The binder covered the edge of a β-sheet near the N-terminus of the putative ribonuclease YeeF from Flavobacteriales, along with neighbouring loops. This surface combined exposed backbone, tyrosine rings and charged side chains. Structures were modelled, and every gain, loss or preservation of binding was assessed by computation rather than measurement.

Target sequence: MKSYRYVVDNGRFVFETDELGRVNKAIMEDVDFSSRARNKDYQQETKTLKDGFPSDAGGHIFRNEWGGPSEQINYFSQNTPENSYGEWYKMEKAVSDFKKANPNVKLKAVMEFNFNGSSKRSTSVDVKIYKNGKIDLSLTKTYDNP

Starting binder sequence: DRDDRSRIKVFPDGSLEVVLPLRTIDGDRDIVDIEYFPESRSFEVRYGDRSVRIEPLDHDRPAPSSSDRDRQLLRELRVIIDYIRRLLGFRPDR

Co-folded model of the target and the binder:
């Protein structure tokens, strides 16, 4: 099976798929609060398509608030505590709060999704956050998806 | 009626355009325009006010023989259309 690169919003978002058609890498070049797309509810479909647990949420890879695409490609099946109040949520809030306080700083995120075998559910996500091209060590880490 | 037809155009430089009337998950009808660019082996997909560029990841890139190019492109178009339906919010082919 071929691997593809999906370039969205003139390159502000890039999604790459592996040979199983799973999104294994995603890149956001910057946060733009004014570019919010109309949000569509893909939560149940995501859990079905991505081998999700019944307790999972349909999480956004990149928040709709940041301009993340309202497309299935921008969703993964996510542990509900992580989505709602865990380290993933805290990372998302920190990115949003920083951009609101520093609108002229470019916020880039690179996410790499890890899987077990042929499962379409990620076990963890390696996230790198960059502020004007400089890596932010406090937010850059592996986020578990238990 | 005539606006609901799928169309394929082939251009002299080897590019092609496919026009597809598809339905979104919400039931809306969009005309999906897919252009193929042979130099980059990429597709530009346009629908509504949005666009997505789809490119192969070229870890190992053998050039197809010229005799098989059209068949390989048609197979790739089928795969891309299936991905568009699933990944960009259009209904499954039925």
């Amino acid at each position: 099976m071929k691997s593809y690169r999906y370039v969205v919003d003139n390159g502000r978002f890039v999604f790459e798929t592996d040979e199983l058609g799973r999104v294994n890498k995603a890149i956001m070049e910057d946060v733009d609060f004014s570019s919010r797309a109309r949000n569509k509810d893909y939560q149940q479909e995501t859990k079905t398509l991505k081998d999700g647990f019944p307790s999972d949420a349909g999480g956004h890879i990149f928040r709709n608030e940041w301009g993340g695409p309202s497309e299935q490609i921008n969703y993964f099946s996510q542990n509900t505590p992580e989505n709602s109040y865990g380290e993933w949520y805290k990372m998302e809030k920190a990115v949003s709060d920083f951009k609101k306080a520093n609108p002229n700083v470019k916020l880039k995120a690179v996410m790499e999704f890890n899987f077990n075998g042929s499962s379409k559910r990620s076990t963890s996500v390696d996230v790198k956050i960059y502020k004007n091209g400089k890596i932010d060590l406090s937010l850059t880490k592996t986020y578990d998806n238990p | 009626d005539r606006d609901d037809r799928s169309r394929i155009k082939v251009f002299p430089d080897g590019s092609l355009e496919v026009v597809l009337p598809l339905r979104t998950i919400d039931g809306d009808r969009d005309i999906v325009d897919i252009e193929y660019f042979p130099e980059s082996r990429s597709f530009e997909v346009r629908y509504g006010d949005r666009s997505v560029r789809i490119e192969p990841l070229d870890h190992d890139r053998p050039a197809p023989s010229s005799s098989d190019r059209d068949r390989q492109l048609l197979r790739e178009l089928r795969v891309i259309i299936d991905y568009i339906r699933r990944l960009l919010g259009f209904r499954p082919d039925r």

At the start, binder residues 53 to 57 paired their backbone with target Ser3, Arg5 and Val7. The binder's helix lay against target Tyr4 and Tyr6 and ended beside target Gln72 and Ile73. Each variant was made from the best design so far and compared with it.

Tyr83Met raised computed binding. The helix tyrosine had rested on target Tyr4 and Tyr6, whereas methionine kept Tyr6 and reached Thr17 and Gly21. A flexible, unbranched side chain may have fitted this patch more closely than a rigid ring. The substitution was carried forward.

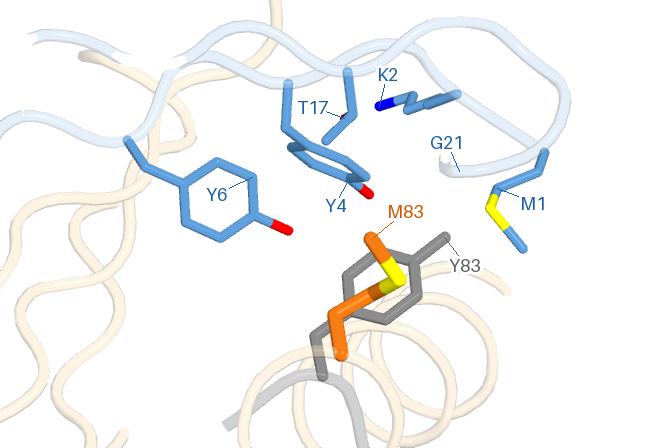
Tyr83Met near target Tyr4, Tyr6, Thr17 and Gly21, with the old side chain in gray, the new one in orange and target residues in blue. Here and below, any dashes link polar atoms that lie close in one sampled model; the text follows the consensus of the predictions, so the two can differ.

Ile54Val/Leu57Tyr made the modelled interaction much weaker. Val54, in the pairing strand, still touched target Tyr4 and Tyr6. Just beyond the strand, Tyr57 retained the leucine's contacts with target Ser3, Tyr4, Arg5 and Glu16 and added a hydrogen bond to the Thr17 backbone. Binder Val79 met target Tyr4, but binder Glu76 lost its hydrogen bond to that residue. These modest shifts did not explain so large a drop.

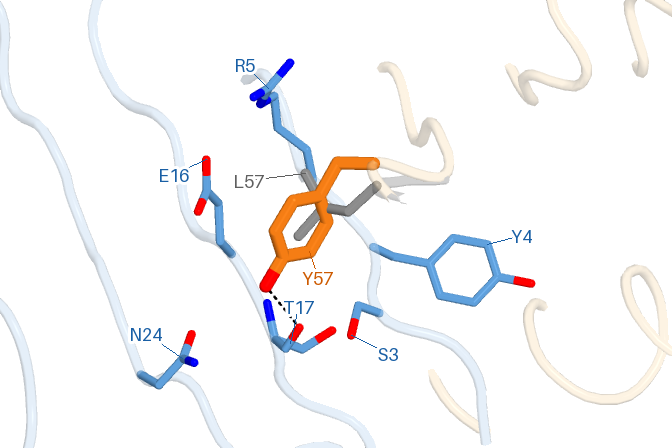
Leu57Tyr beside target Ser3, Tyr4, Arg5, Glu16 and Thr17.

The Ile25Phe/Asp26Gln variant was a poorer predicted binder. In this binder loop, phenylalanine added target Tyr42 to the existing Glu45 contact. Glutamine lay against target Lys40, which aspartate had only grazed, and hydrogen-bonded to the Asp41 backbone. Removing a negative charge near a lysine may have been costly, and binder Glu76 again lost its bond to target Tyr4.

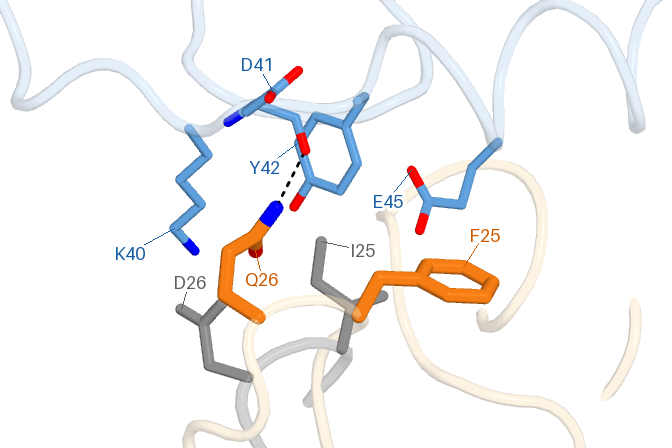
Ile25Phe/Asp26Gln with target Lys40, Asp41, Tyr42 and Glu45.

With Glu76Tyr, computed binding went down. The helix glutamate had formed a salt bridge with target Lys2 and a hydrogen bond with Tyr4, while tyrosine made no lasting contact. Binder Ile80 also left target Tyr4. New contacts from binder Arg86 and Leu88, at the far end of the helix, apparently did not compensate.

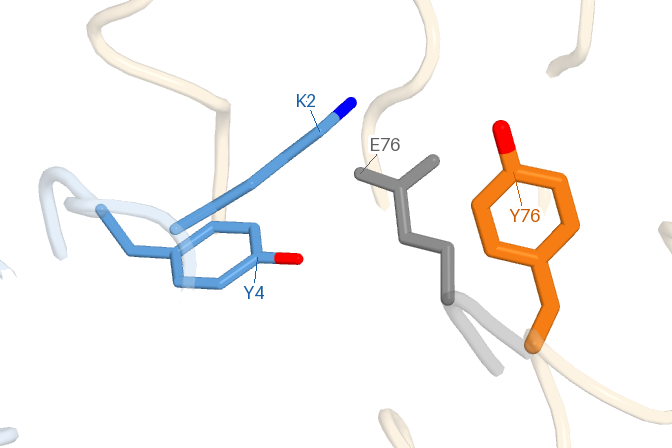
Glu76Tyr near target Lys2 and Tyr4.

Arg50Tyr/Gly89Asp lowered computed binding sharply. Tyr50, in the pairing strand, touched target Val8, Pro69 and Glu71 but could not keep the arginine's salt bridge to Glu71. Asp89, past the helix, gained a salt bridge to target Lys40 and hydrogen bonds to Tyr42 and Glu71, yet placed its negative charge near Glu71. Together, the substitutions probably left that glutamate in a less favourable electrostatic setting.

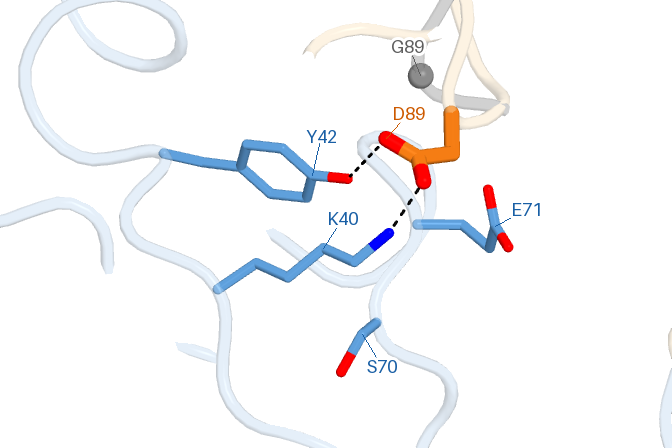
Gly89Asp among target Lys40, Tyr42, Ser70 and Glu71.

Ile54Val alone gave a weaker modelled interaction. Both side chains contacted target Tyr4 and Tyr6, and binder Pro56 now met Tyr4 as well. Valine, one carbon smaller, presumably filled the space against the rings less completely. The milder loss here suggested that Leu57Tyr had contributed to the earlier, larger one.

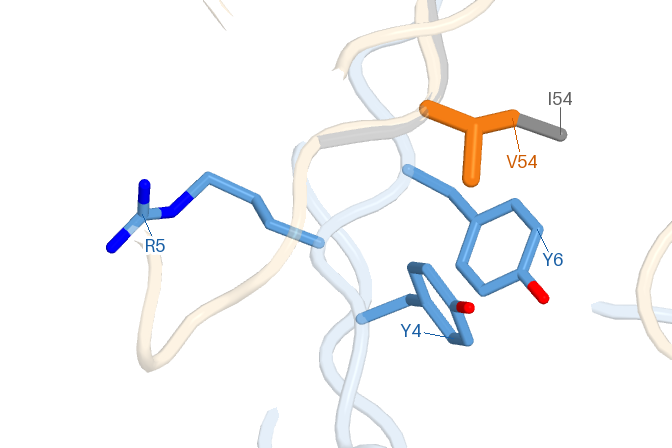
Ile54Val against target Tyr4, Arg5 and Tyr6.

Val79Glu left computed binding essentially unchanged. The helix valine had hardly reached target Met1 and Tyr4, whereas glutamate lay against Met1 and hydrogen-bonded to Tyr4. Binder Glu76 touched target Lys2 more closely but gave up its own bond to Tyr4, so one glutamate may simply have replaced the other. The substitution was not kept.

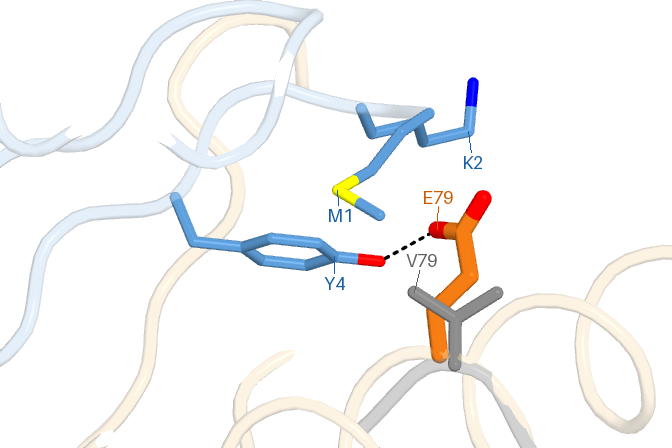
Val79Glu near target Met1, Lys2 and Tyr4.

Ile25Leu/Leu88Phe produced a better predicted binder. Loop residue 25 exchanged target Glu45 for Tyr42. Just after the helix, Leu88 had touched only target Glu71, while phenylalanine also reached Tyr6 and Ile73, plausibly extending the hydrophobic centre of the interface. Neither substitution was tested alone, and both were carried forward.

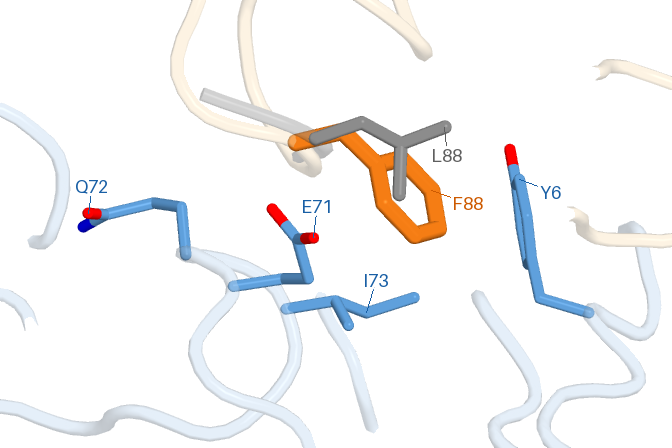
Leu88Phe with target Tyr6, Glu71, Gln72 and Ile73.

After Arg86Ile, the modelled interaction was about as strong as before. The substitution removed a positive charge from the helix near target Lys120, but isoleucine only brushed target Leu49 and Gln72. Any repulsion from the arginine was probably minor, and it was retained.

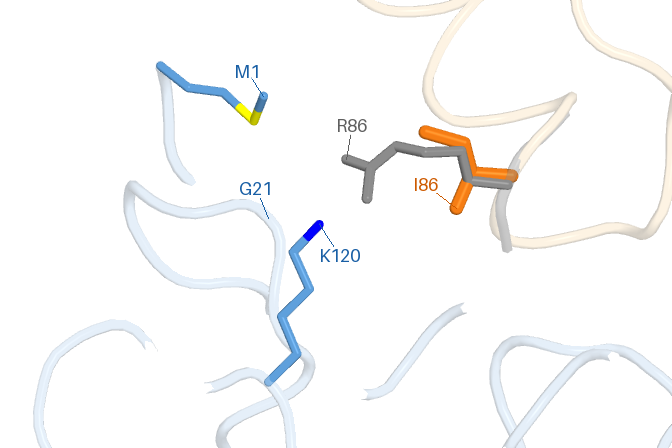
Arg86Ile near target Met1, Gly21 and Lys120.

Val79Glu was tried again, now alongside Leu25 and Phe88, and computed binding went up. Where valine had skimmed target Tyr4, glutamate contacted Met1 and Tyr4 and hydrogen-bonded to both Tyr4 and the Lys2 backbone. Binder Glu76 again released target Tyr4. Elsewhere, binder Thr24 and Asp26 formed hydrogen bonds to target Tyr42, and Asp26 made a salt bridge with Lys40. The added backbone bond and these loop contacts may explain why the outcome differed in this background. The substitution was carried forward.

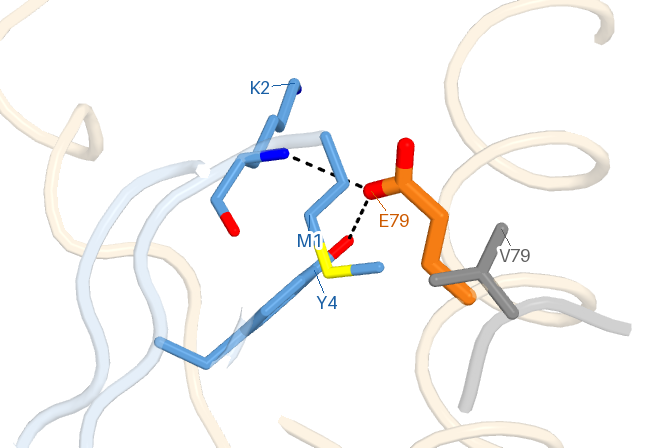
Val79Glu beside target Met1, Lys2 and Tyr4.

Arg53Asp/Leu87Ile was a much poorer predicted binder. Asp53 preserved the strand's backbone bond to target Val7 but lost the arginine's packing against it. At the end of the helix, Ile87 kept the backbone bonds to target Gln72 and Ile73 but no longer reached Tyr6 or Val23. The binder loop's hydrogen bonds to target Tyr42 disappeared, as did the bond from binder Glu79 to target Lys2. Lost nonpolar contact at either substituted position could have contributed.

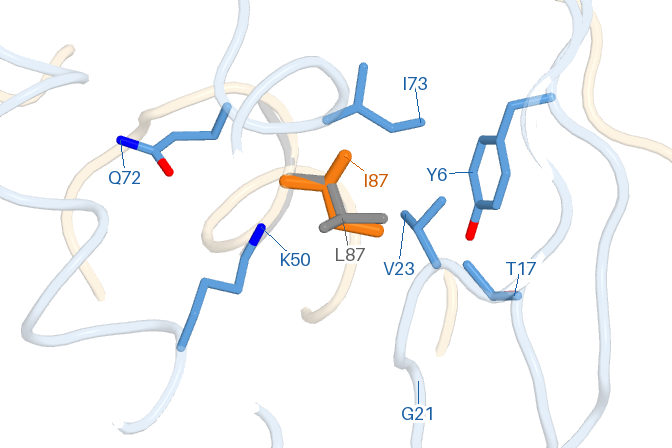
Leu87Ile among target Tyr6, Val23, Gln72 and Ile73.

The modelled interaction became far weaker with Leu57Phe/Glu79Asp. Phe57 touched the same target residues as leucine. The shorter Asp79 still bonded to target Tyr4 but reached neither Met1 nor the Lys2 backbone, and binder residues 24 to 26 lost contacts with target Tyr42 and Lys40. Either the shortened acid or the bulkier ring might have been responsible.

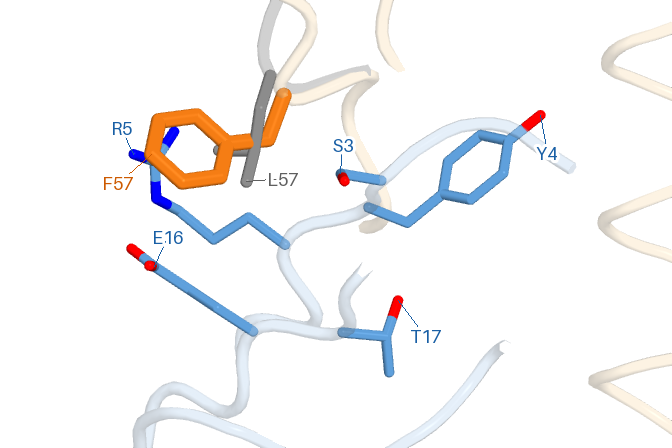
Leu57Phe beside target Ser3, Tyr4, Arg5, Glu16 and Thr17.

Pro64Leu reduced computed binding. Neither residue at this loop position made a stable contact with the target, yet binder Thr24 and Asp26 lost their bonds to target Tyr42 and Lys40. The proline may have helped indirectly by restraining the binder's backbone.

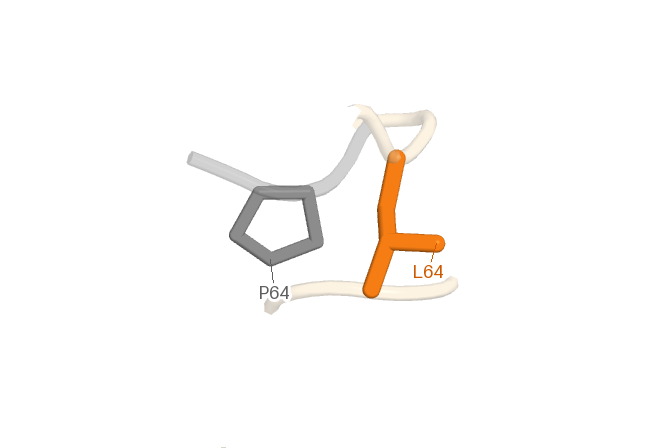
Pro64Leu, with the old binder superimposed on the new pose and no target residue near enough to show.

His59Glu made no appreciable difference to computed binding. Histidine and glutamate both stayed clear of the target in this loop, so the added charge apparently found no partner. The best design so far was retained.

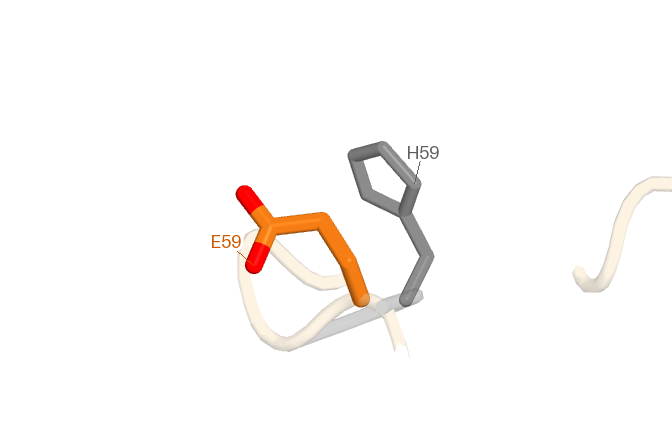
His59Glu, with no target residue close enough to appear.

Glu76Val/Leu87Ile yielded a poorer predicted binder. Val76 lost the salt bridge to target Lys2 and made no replacement contact. Ile87 touched target Tyr6 and Glu71 and kept the backbone bond to Gln72, but left Val23 and Ile73. The binder shifted, bringing its Phe43 and Met83 onto target Tyr4 and its Arg86 to Tyr6, while its loop lost the bonds to target Tyr42 and Lys40. The movement made the two substitutions hard to assess separately.

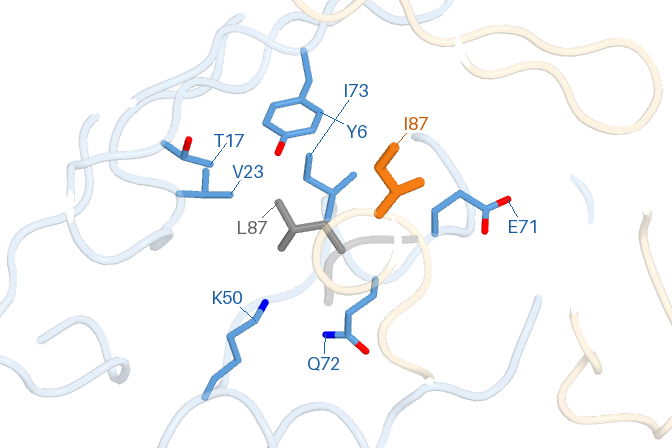
Leu87Ile near target Tyr6, Val23, Glu71, Gln72 and Ile73.

Asp70Ala weakened the modelled interaction. This helix position had no steady contact with the target before or after. Binder Thr24 and Asp26 again lost their bonds to target Tyr42 and Lys40, and binder Arg50 came near the like-charged Lys40. The contacts did not reveal how the substitution caused this.

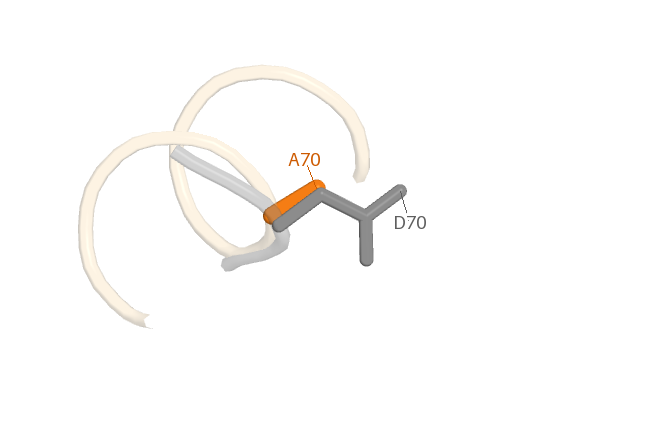
Asp70Ala, with no target residue within drawing range.

The best design overall carried Ile25Leu/Val79Glu/Tyr83Met/Leu88Phe. It was a far better predicted binder than the starting design, and its interface was modelled with confidence.

Final binder sequence: DRDDRSRIKVFPDGSLEVVLPLRTLDGDRDIVDIEYFPESRSFEVRYGDRSVRIEPLDHDRPAPSSSDRDRQLLRELREIIDMIRRLFGFRPDR

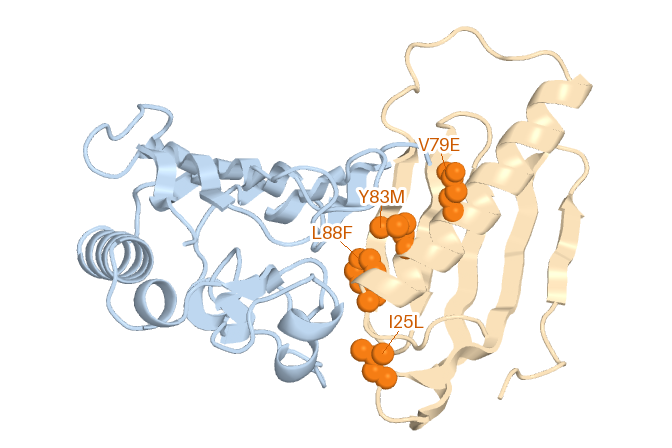
The final complex, with the target in pale blue, the binder in pale orange and side chains that differ from the start as orange spheres.

The predictions favoured a binder that paired a strand with target residues 3 to 7 and covered target Tyr4, Tyr6 and Ile73 with well-fitted hydrophobic side chains. Isoleucine was preferred to valine at binder position 54, and methionine to tyrosine at 83. Phe88 and Leu25 were favoured as a pair. Leu57, Leu87 and Arg53 appeared worth keeping, since variants with an aromatic ring at 57, isoleucine at 87 or aspartate at 53 fared worse, although always with a second substitution.

Around this centre, the models favoured complementary polar groups: Glu76 for target Lys2, Arg50 for target Glu71, Thr24 and Asp26 for target Tyr42 and Lys40, and, in the later background, Glu79 for the target's N-terminus. They argued against removing these charges, shortening Glu79 or placing an acid beside target Glu71. Binder positions 59 and 86 tolerated the substitutions tried, whereas Pro64 and Asp70 were best left in place despite making no steady contact with the target.